Designing a minibinder against 3-hydroxylacyl-ACP dehydratase

The target, 3-hydroxylacyl-ACP dehydratase from Halodesulfovibrio: MKEQASLYVPHQGAMLLVDTIVAHHDESGTVETTFTPDSMFADADGIIQPLVFVELLAQGFAALNGYTNVIQGAEEQKGFLVGVKDIRFYDTHPVTVGMKLTAKLKVDVRFDDFAMVHGSLSHGVTLLMDGTLKLYIPDSM

The starting 66-residue minibinder: NIKKIIEALKKAYEKFKSKSKISDEELIILARLYILLKFAKKNQDDPEKVENALKEFAETIAALLQ

A model of the two together, with the target as the first chain:
């Protein structure tokens, strides 16, 4: 499965952090991304500041949720990151331009217009970051 | 003045980054402040774009403080 993530999120240009949806299931999925040398988030050595990964996970879920809505014929929804829980940066190695990153997202629980979504970011088998996002998705479900 | 805005954003970012303990709310603020700083630097030639991004950041912070 290879779906262009930009088709399913409102983010454009330099603010778009996710490239491809590579797996999609009912309440989970996987996206991939690679930062290019011209990314505004790359420093002079091509290193990406891990703080960006919080937004990357949020965009990953937005893409997966947007894809779900398209295949189900549902209305477009806009989600808002309103909280985080247990975010851990493992500092395993620097993340640099050219590395293919894999973000895995899974809905742990939904309640009212909120969802708690667990996310992880890896390079190959190396875990770089994980945690839970609290998303507000009005008119969801 | 875009240069003054970027300098103010950099000072705010460094202040948050230097904290020894950071709450979940502060982590969101720090992450978004970093992104805003990078966006402002990238778009220095388009003051309206930077001002709009700054407005969105301020609205996000106000919502989080409620």

The target site combines helical residues L51, V54 and E55, a strand from L81 to K85, and loop residues including M15, M40, F41, Q49 and I87. The binder lays helix 2 across this largely nonpolar surface, with Y13 reaching in from helix 1 and L64 from helix 3. All structures and binding outcomes here are computed, not measured.

Substitutions are always in the binder, and each mutant is built on and compared with the baseline, the best design so far.

1. Q: K17 in helix 1 grazes target Q49, while Y34 in helix 2 rests against target Q49 and V52. What do K17→S and Y34→W do?

A: Predicted affinity is lower. W34 keeps those partners and adds target F41, while S17 makes no lasting contact. The larger ring may fit awkwardly, or the lysine may be missed.

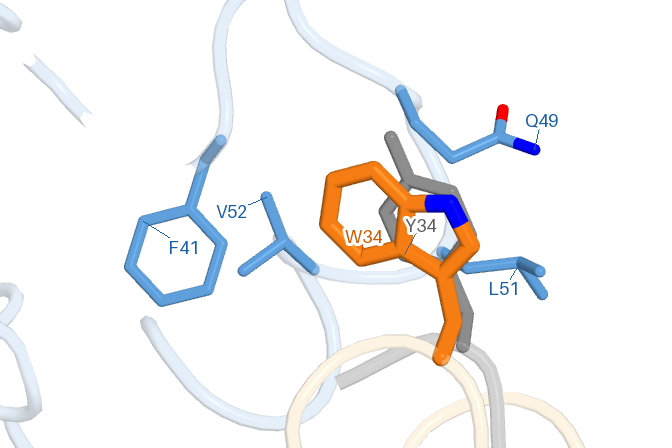
Y34→W, with the old side chain in gray, the new one in orange, and target F41, Q49, L51 and V52 in blue. Here and below, any dashes link polar atoms that lie close in one sampled model; a bond that most other predictions lack is treated as absent in the text.

2. Q: On helix 2, D24 lies against target V84, and I35 against target M15, F41 and E55. How do D24→M and I35→V fare?

A: The mutant comes out behind in the prediction. Both positions keep their partners, and the binder newly reaches target F80 and L81, so the contacts do not explain the loss. Valine may fill its space less completely.

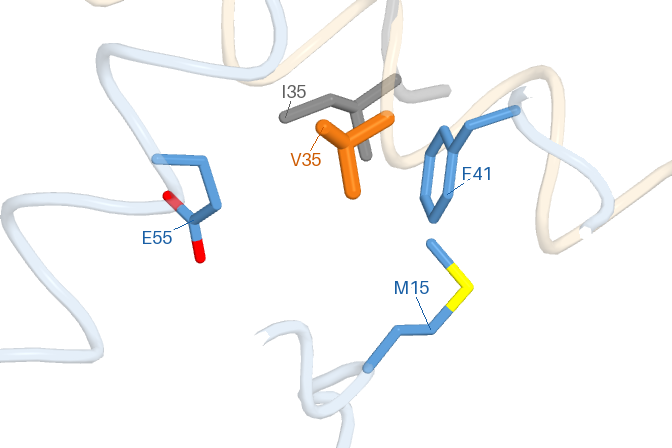
I35→V beside target M15, F41 and E55.

3. Q: Also on helix 2, I28 meets target G83 and V84, while K41 has no stable target contact. What follows from I28→L and K41→E?

A: Predicted affinity is higher, and both substitutions enter the baseline. L28 spans target L81 through V84, while E41 stays off the target. Binder R32 gains a hydrogen bond to the target's L81 backbone, and A31 and Y34 reach target V54 and L51 respectively, though K38 leaves target M40. Leucine branches farther from its backbone than isoleucine and may suit the strand better, but its effect is not isolated.

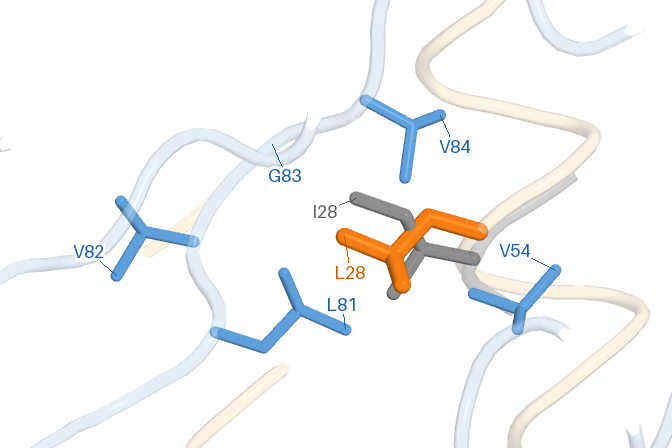
I28→L with target V54 and L81 through V84.

4. Q: Neither F57 nor E59, in helix 3, steadily touches the target. Do F57→R and E59→F matter?

A: The pair is predicted to be harmful. R57 only brushes target H11 and M15, and F59 finds no partner, although binder R32 now also leans on target L81. Replacing an aromatic ring with a charge may disturb the binder's own packing.

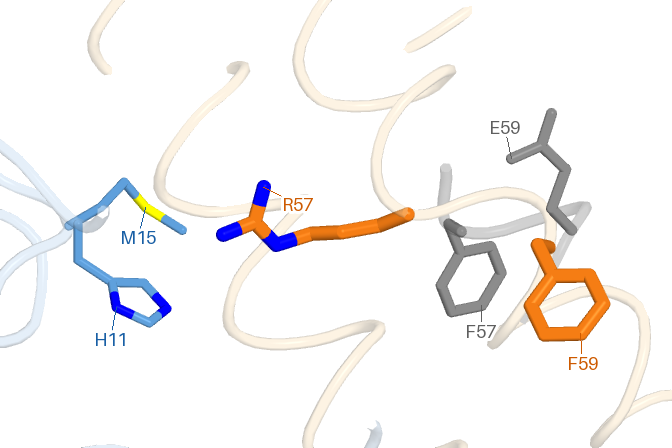
F57→R and E59→F with target H11 and M15.

5. Q: What if E59→F instead accompanies L54→V, at another helix 3 position lacking target contact?

A: Predicted affinity is essentially unchanged, and the baseline stays. Neither new residue engages the target. E59→F appears harmless here, which casts suspicion on F57→R in mutant 4.

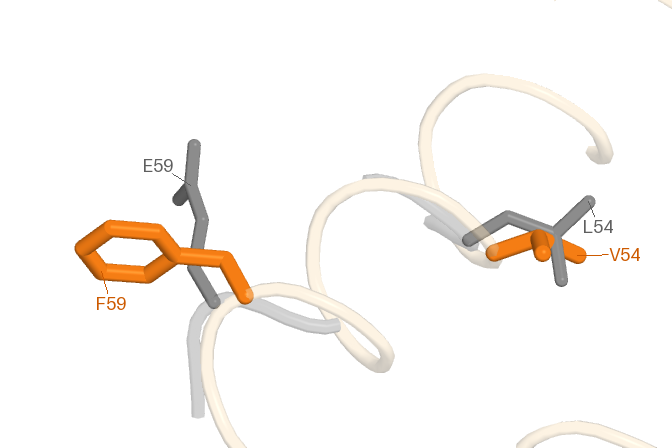
L54→V and E59→F, with no target residue near enough to draw.

6. Q: In the middle of helix 2, A31 touches target L51 and V54, and R32 hydrogen-bonds to the target's L81 backbone. What comes of A31→V and R32→K?

A: Together they are expected to enhance affinity, and both are carried forward. V31 keeps the same partners and K32 preserves the hydrogen bond, while binder L27 trades target F89 for V84. Valine plausibly fills the nonpolar space more fully, though lysine may also contribute.

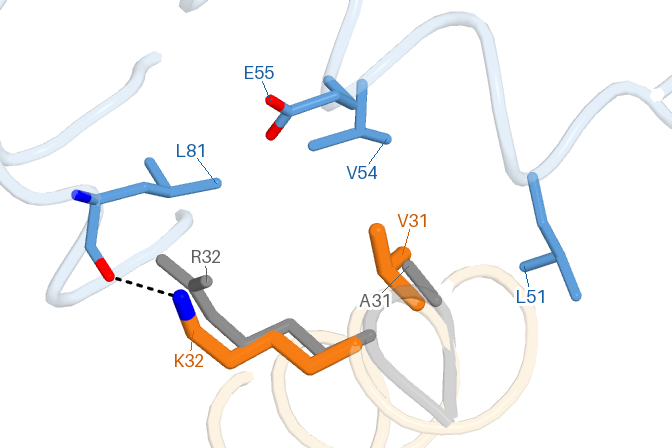
A31→V and R32→K with target L51, V54, E55 and L81.

7. Q: V31 now sits against target L51 and V54, and E59 remains off the interface. What happens with V31→A and E59→F?

A: This mutant scores below the baseline. A31 retains target V54 but loses L51. Binder L27 shifts back from target V84 to F89, and I35 picks up target V52. Since F59 still touches nothing on the target and seems harmless in mutant 5, valine's extra bulk probably matters.

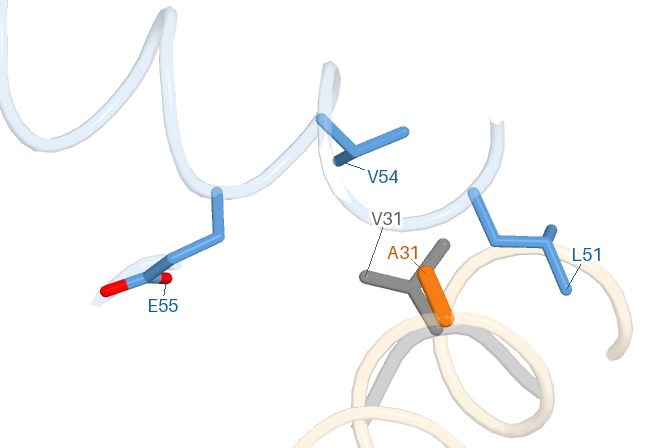
V31→A beside target L51, V54 and E55.

8. Q: A53 and E56 in helix 3 have no lasting target partners. What is the effect of A53→Q and E56→D?

A: The pair is expected to reduce affinity. Neither new residue reaches the target, so the contacts offer no explanation. Glutamine might crowd the fold, or aspartate might weaken the helix.

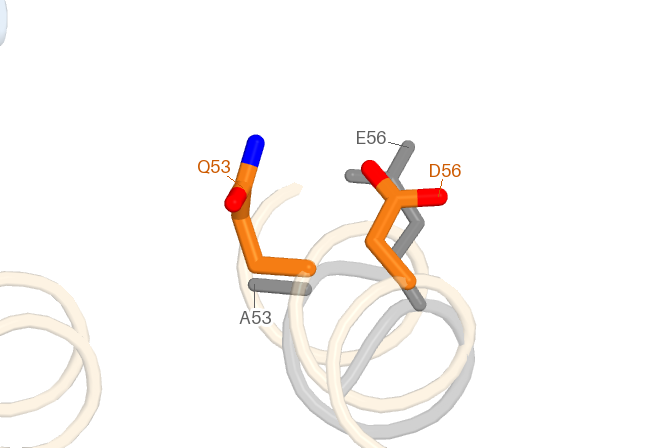
A53→Q and E56→D, with no target residue close enough to show.

9. Q: F57 and E59 still lack steady target contacts. How do F57→R and E59→F fare on the baseline containing V31 and K32?

A: Predicted affinity is again lower. R57 skims target M15 and E55 without forming a salt bridge, and F59 remains unengaged. Such glancing contact probably cannot repay the loss of F57.

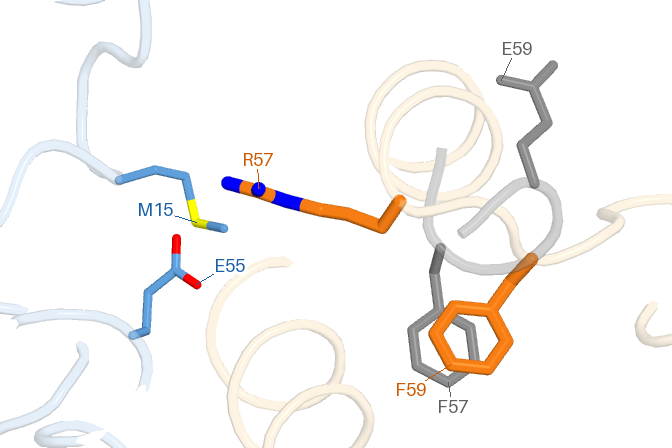
F57→R and E59→F near target M15 and E55, with the old binder laid onto the new pose.

10. Q: K42 in helix 2 rests on target M40, while F57 is off the interface. What about K42→H with F57→R?

A: In the prediction, this mutant comes out behind. H42 keeps target M40 and adds A14, binder Y34 and I35 both reach target V52, and R57 has no steady partner. A cost within the binder at position 57 could outweigh the added contacts.

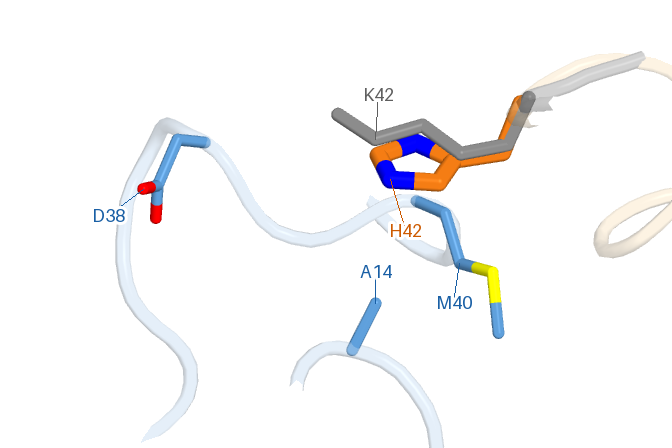
K42→H with target A14, D38 and M40.

11. Q: Suppose A53→Q joins F57→R, both replacing residues without stable target contact. Where does that lead?

A: The combination scores below the baseline. Both new residues graze target M15, R57 also brushes target E55, and binder K42 hydrogen-bonds to the target's D38 backbone. Every mutant carrying R57 falls behind, suggesting a structural role for phenylalanine, although Q53 is also suspect.

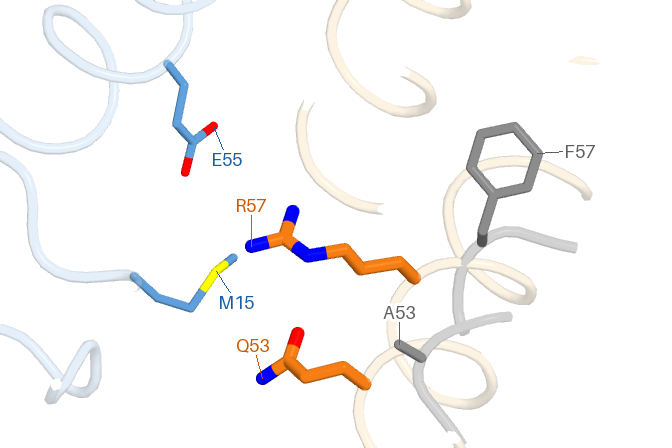
F57→R and A53→Q with target M15 and E55.

12. Q: K17 lightly touches target Q49, and L28 lies along target L81 through V84. What do K17→E and L28→P bring?

A: Predicted affinity is far lower. E17 has no lasting contact, and P28 loses target V82. Binder K32 gives up its hydrogen bond to target L81 for a salt bridge with target E55, while Y34 gains target F41 and V52. Proline lacks the backbone hydrogen that a helix relies on, so it probably distorts helix 2 beside the strand.

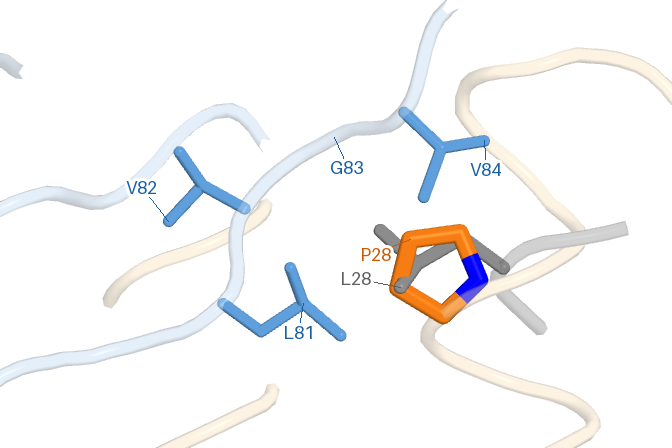
L28→P beside target L81, V82, G83 and V84.

13. Q: On helix 2, Y34 lies against target Q49 and L51, and F39 against target M15. How does the design respond to Y34→R and F39→A?

A: It comes out far behind in the prediction. R34 merely grazes target Q49, and A39 target M15 and M40. Binder Y13 loses its hydrogen bond to target Q49, and V31 and L64 lose target L51 and V82 respectively, while K38 and K42 gain loop contacts. One or both rings probably help seat the whole binder.

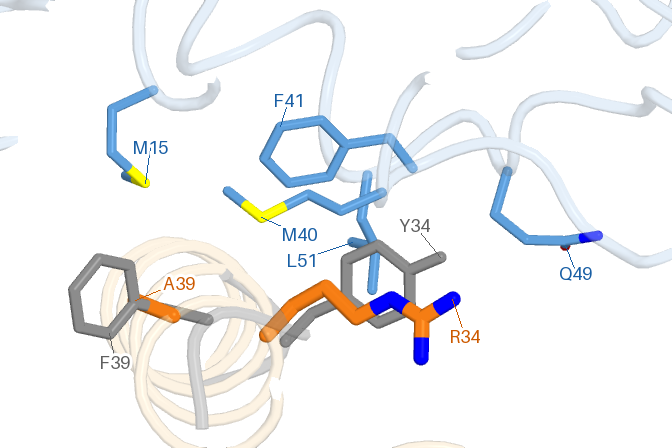
Y34→R and F39→A with target M15, M40, F41, Q49 and L51.

14. Q: Y34 meets target Q49 and L51, and L64 in helix 3 meets target V82. What results from Y34→L and L64→F?

A: These substitutions are predicted to be harmful. L34 keeps both partners and binder K38 gains target M40, but F64 hardly reaches target V82. Phenylalanine may fit poorly there, or leucine may be an incomplete replacement for tyrosine's flat ring.

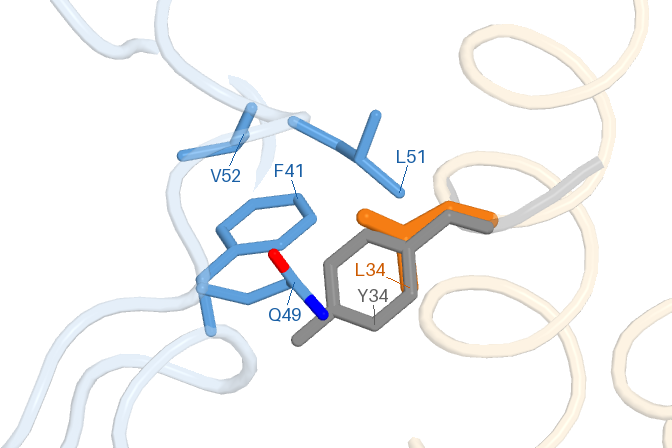
Y34→L with target F41, Q49, L51 and V52.

15. Q: In helix 2, L30 touches target L51 and K42 touches target M40. What do L30→M and K42→H do?

A: The mutant scores about level with the baseline, which is retained. M30 keeps target L51, H42 adds target A14 alongside M40, and binder Y34 and I35 gain target V52. Both positions seem tolerant, and additional contacts need not raise predicted affinity.

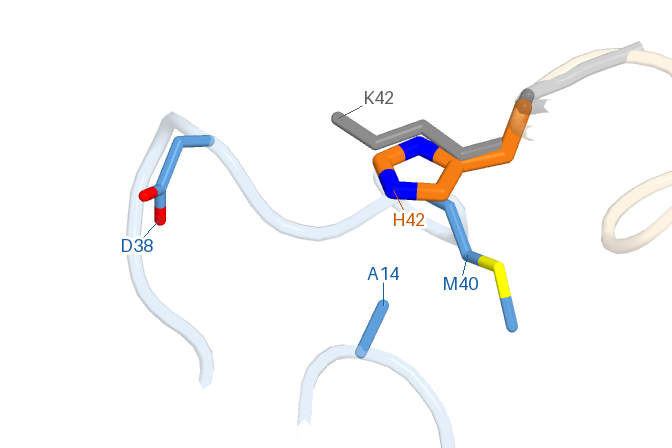
K42→H beside target A14, D38 and M40.

16. Q: L27 in helix 2 rests against target V84 and I87, and I35 against target M15, F41 and E55. What happens with L27→Y and I35→W?

A: They are expected to reduce affinity sharply. Y27 adds target L51, W35 adds target L17 and V52, and binder K38 hydrogen-bonds to the target's M40 backbone. However, binder V31 loses target L51, L64 loses target V82, and D24 approaches the like-charged target D86. The bulky rings probably push the binder out of its close fit.

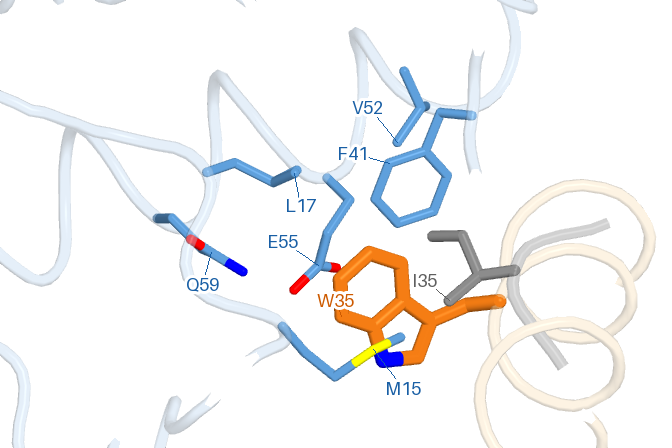
I35→W with target M15, L17, F41, V52, E55 and Q59.

The best design is mutant 6, which carries I28→L, A31→V, R32→K and K41→E. It scores far above the start, and its interface is confidently predicted.

Its sequence: NIKKIIEALKKAYEKFKSKSKISDEELLILVKLYILLKFAEKNQDDPEKVENALKEFAETIAALLQ

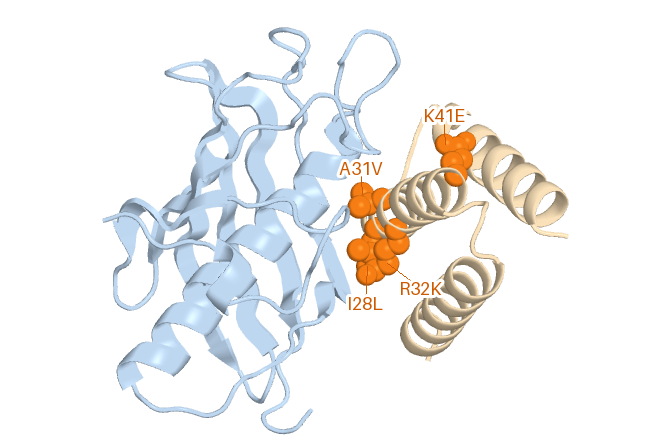
The final complex, with the target in pale blue, the binder in pale orange, and side chains that differ from the start as orange spheres.

Against this target, the predictions favor an intact helix 2 with medium-sized nonpolar side chains: L27 against target V84 and I87, L28 along the target strand, V31 against target L51 and V54, and I35 against target M15, F41 and E55. Leucine or methionine appears acceptable at binder position 30. They also favor keeping the binder's aromatic Y34 and F39, its L64 against target V82, and the hydrogen bonds from Y13 to target Q49 and from K32 to the target's L81 backbone.

Because the substitutions come in pairs, individual blame is uncertain. Still, the predictions argue against proline at binder position 28, large rings at 27 and 35 together, shrinking V31, replacing Y34, and putting arginine in place of F57, even though that phenylalanine makes no steady contact with the target.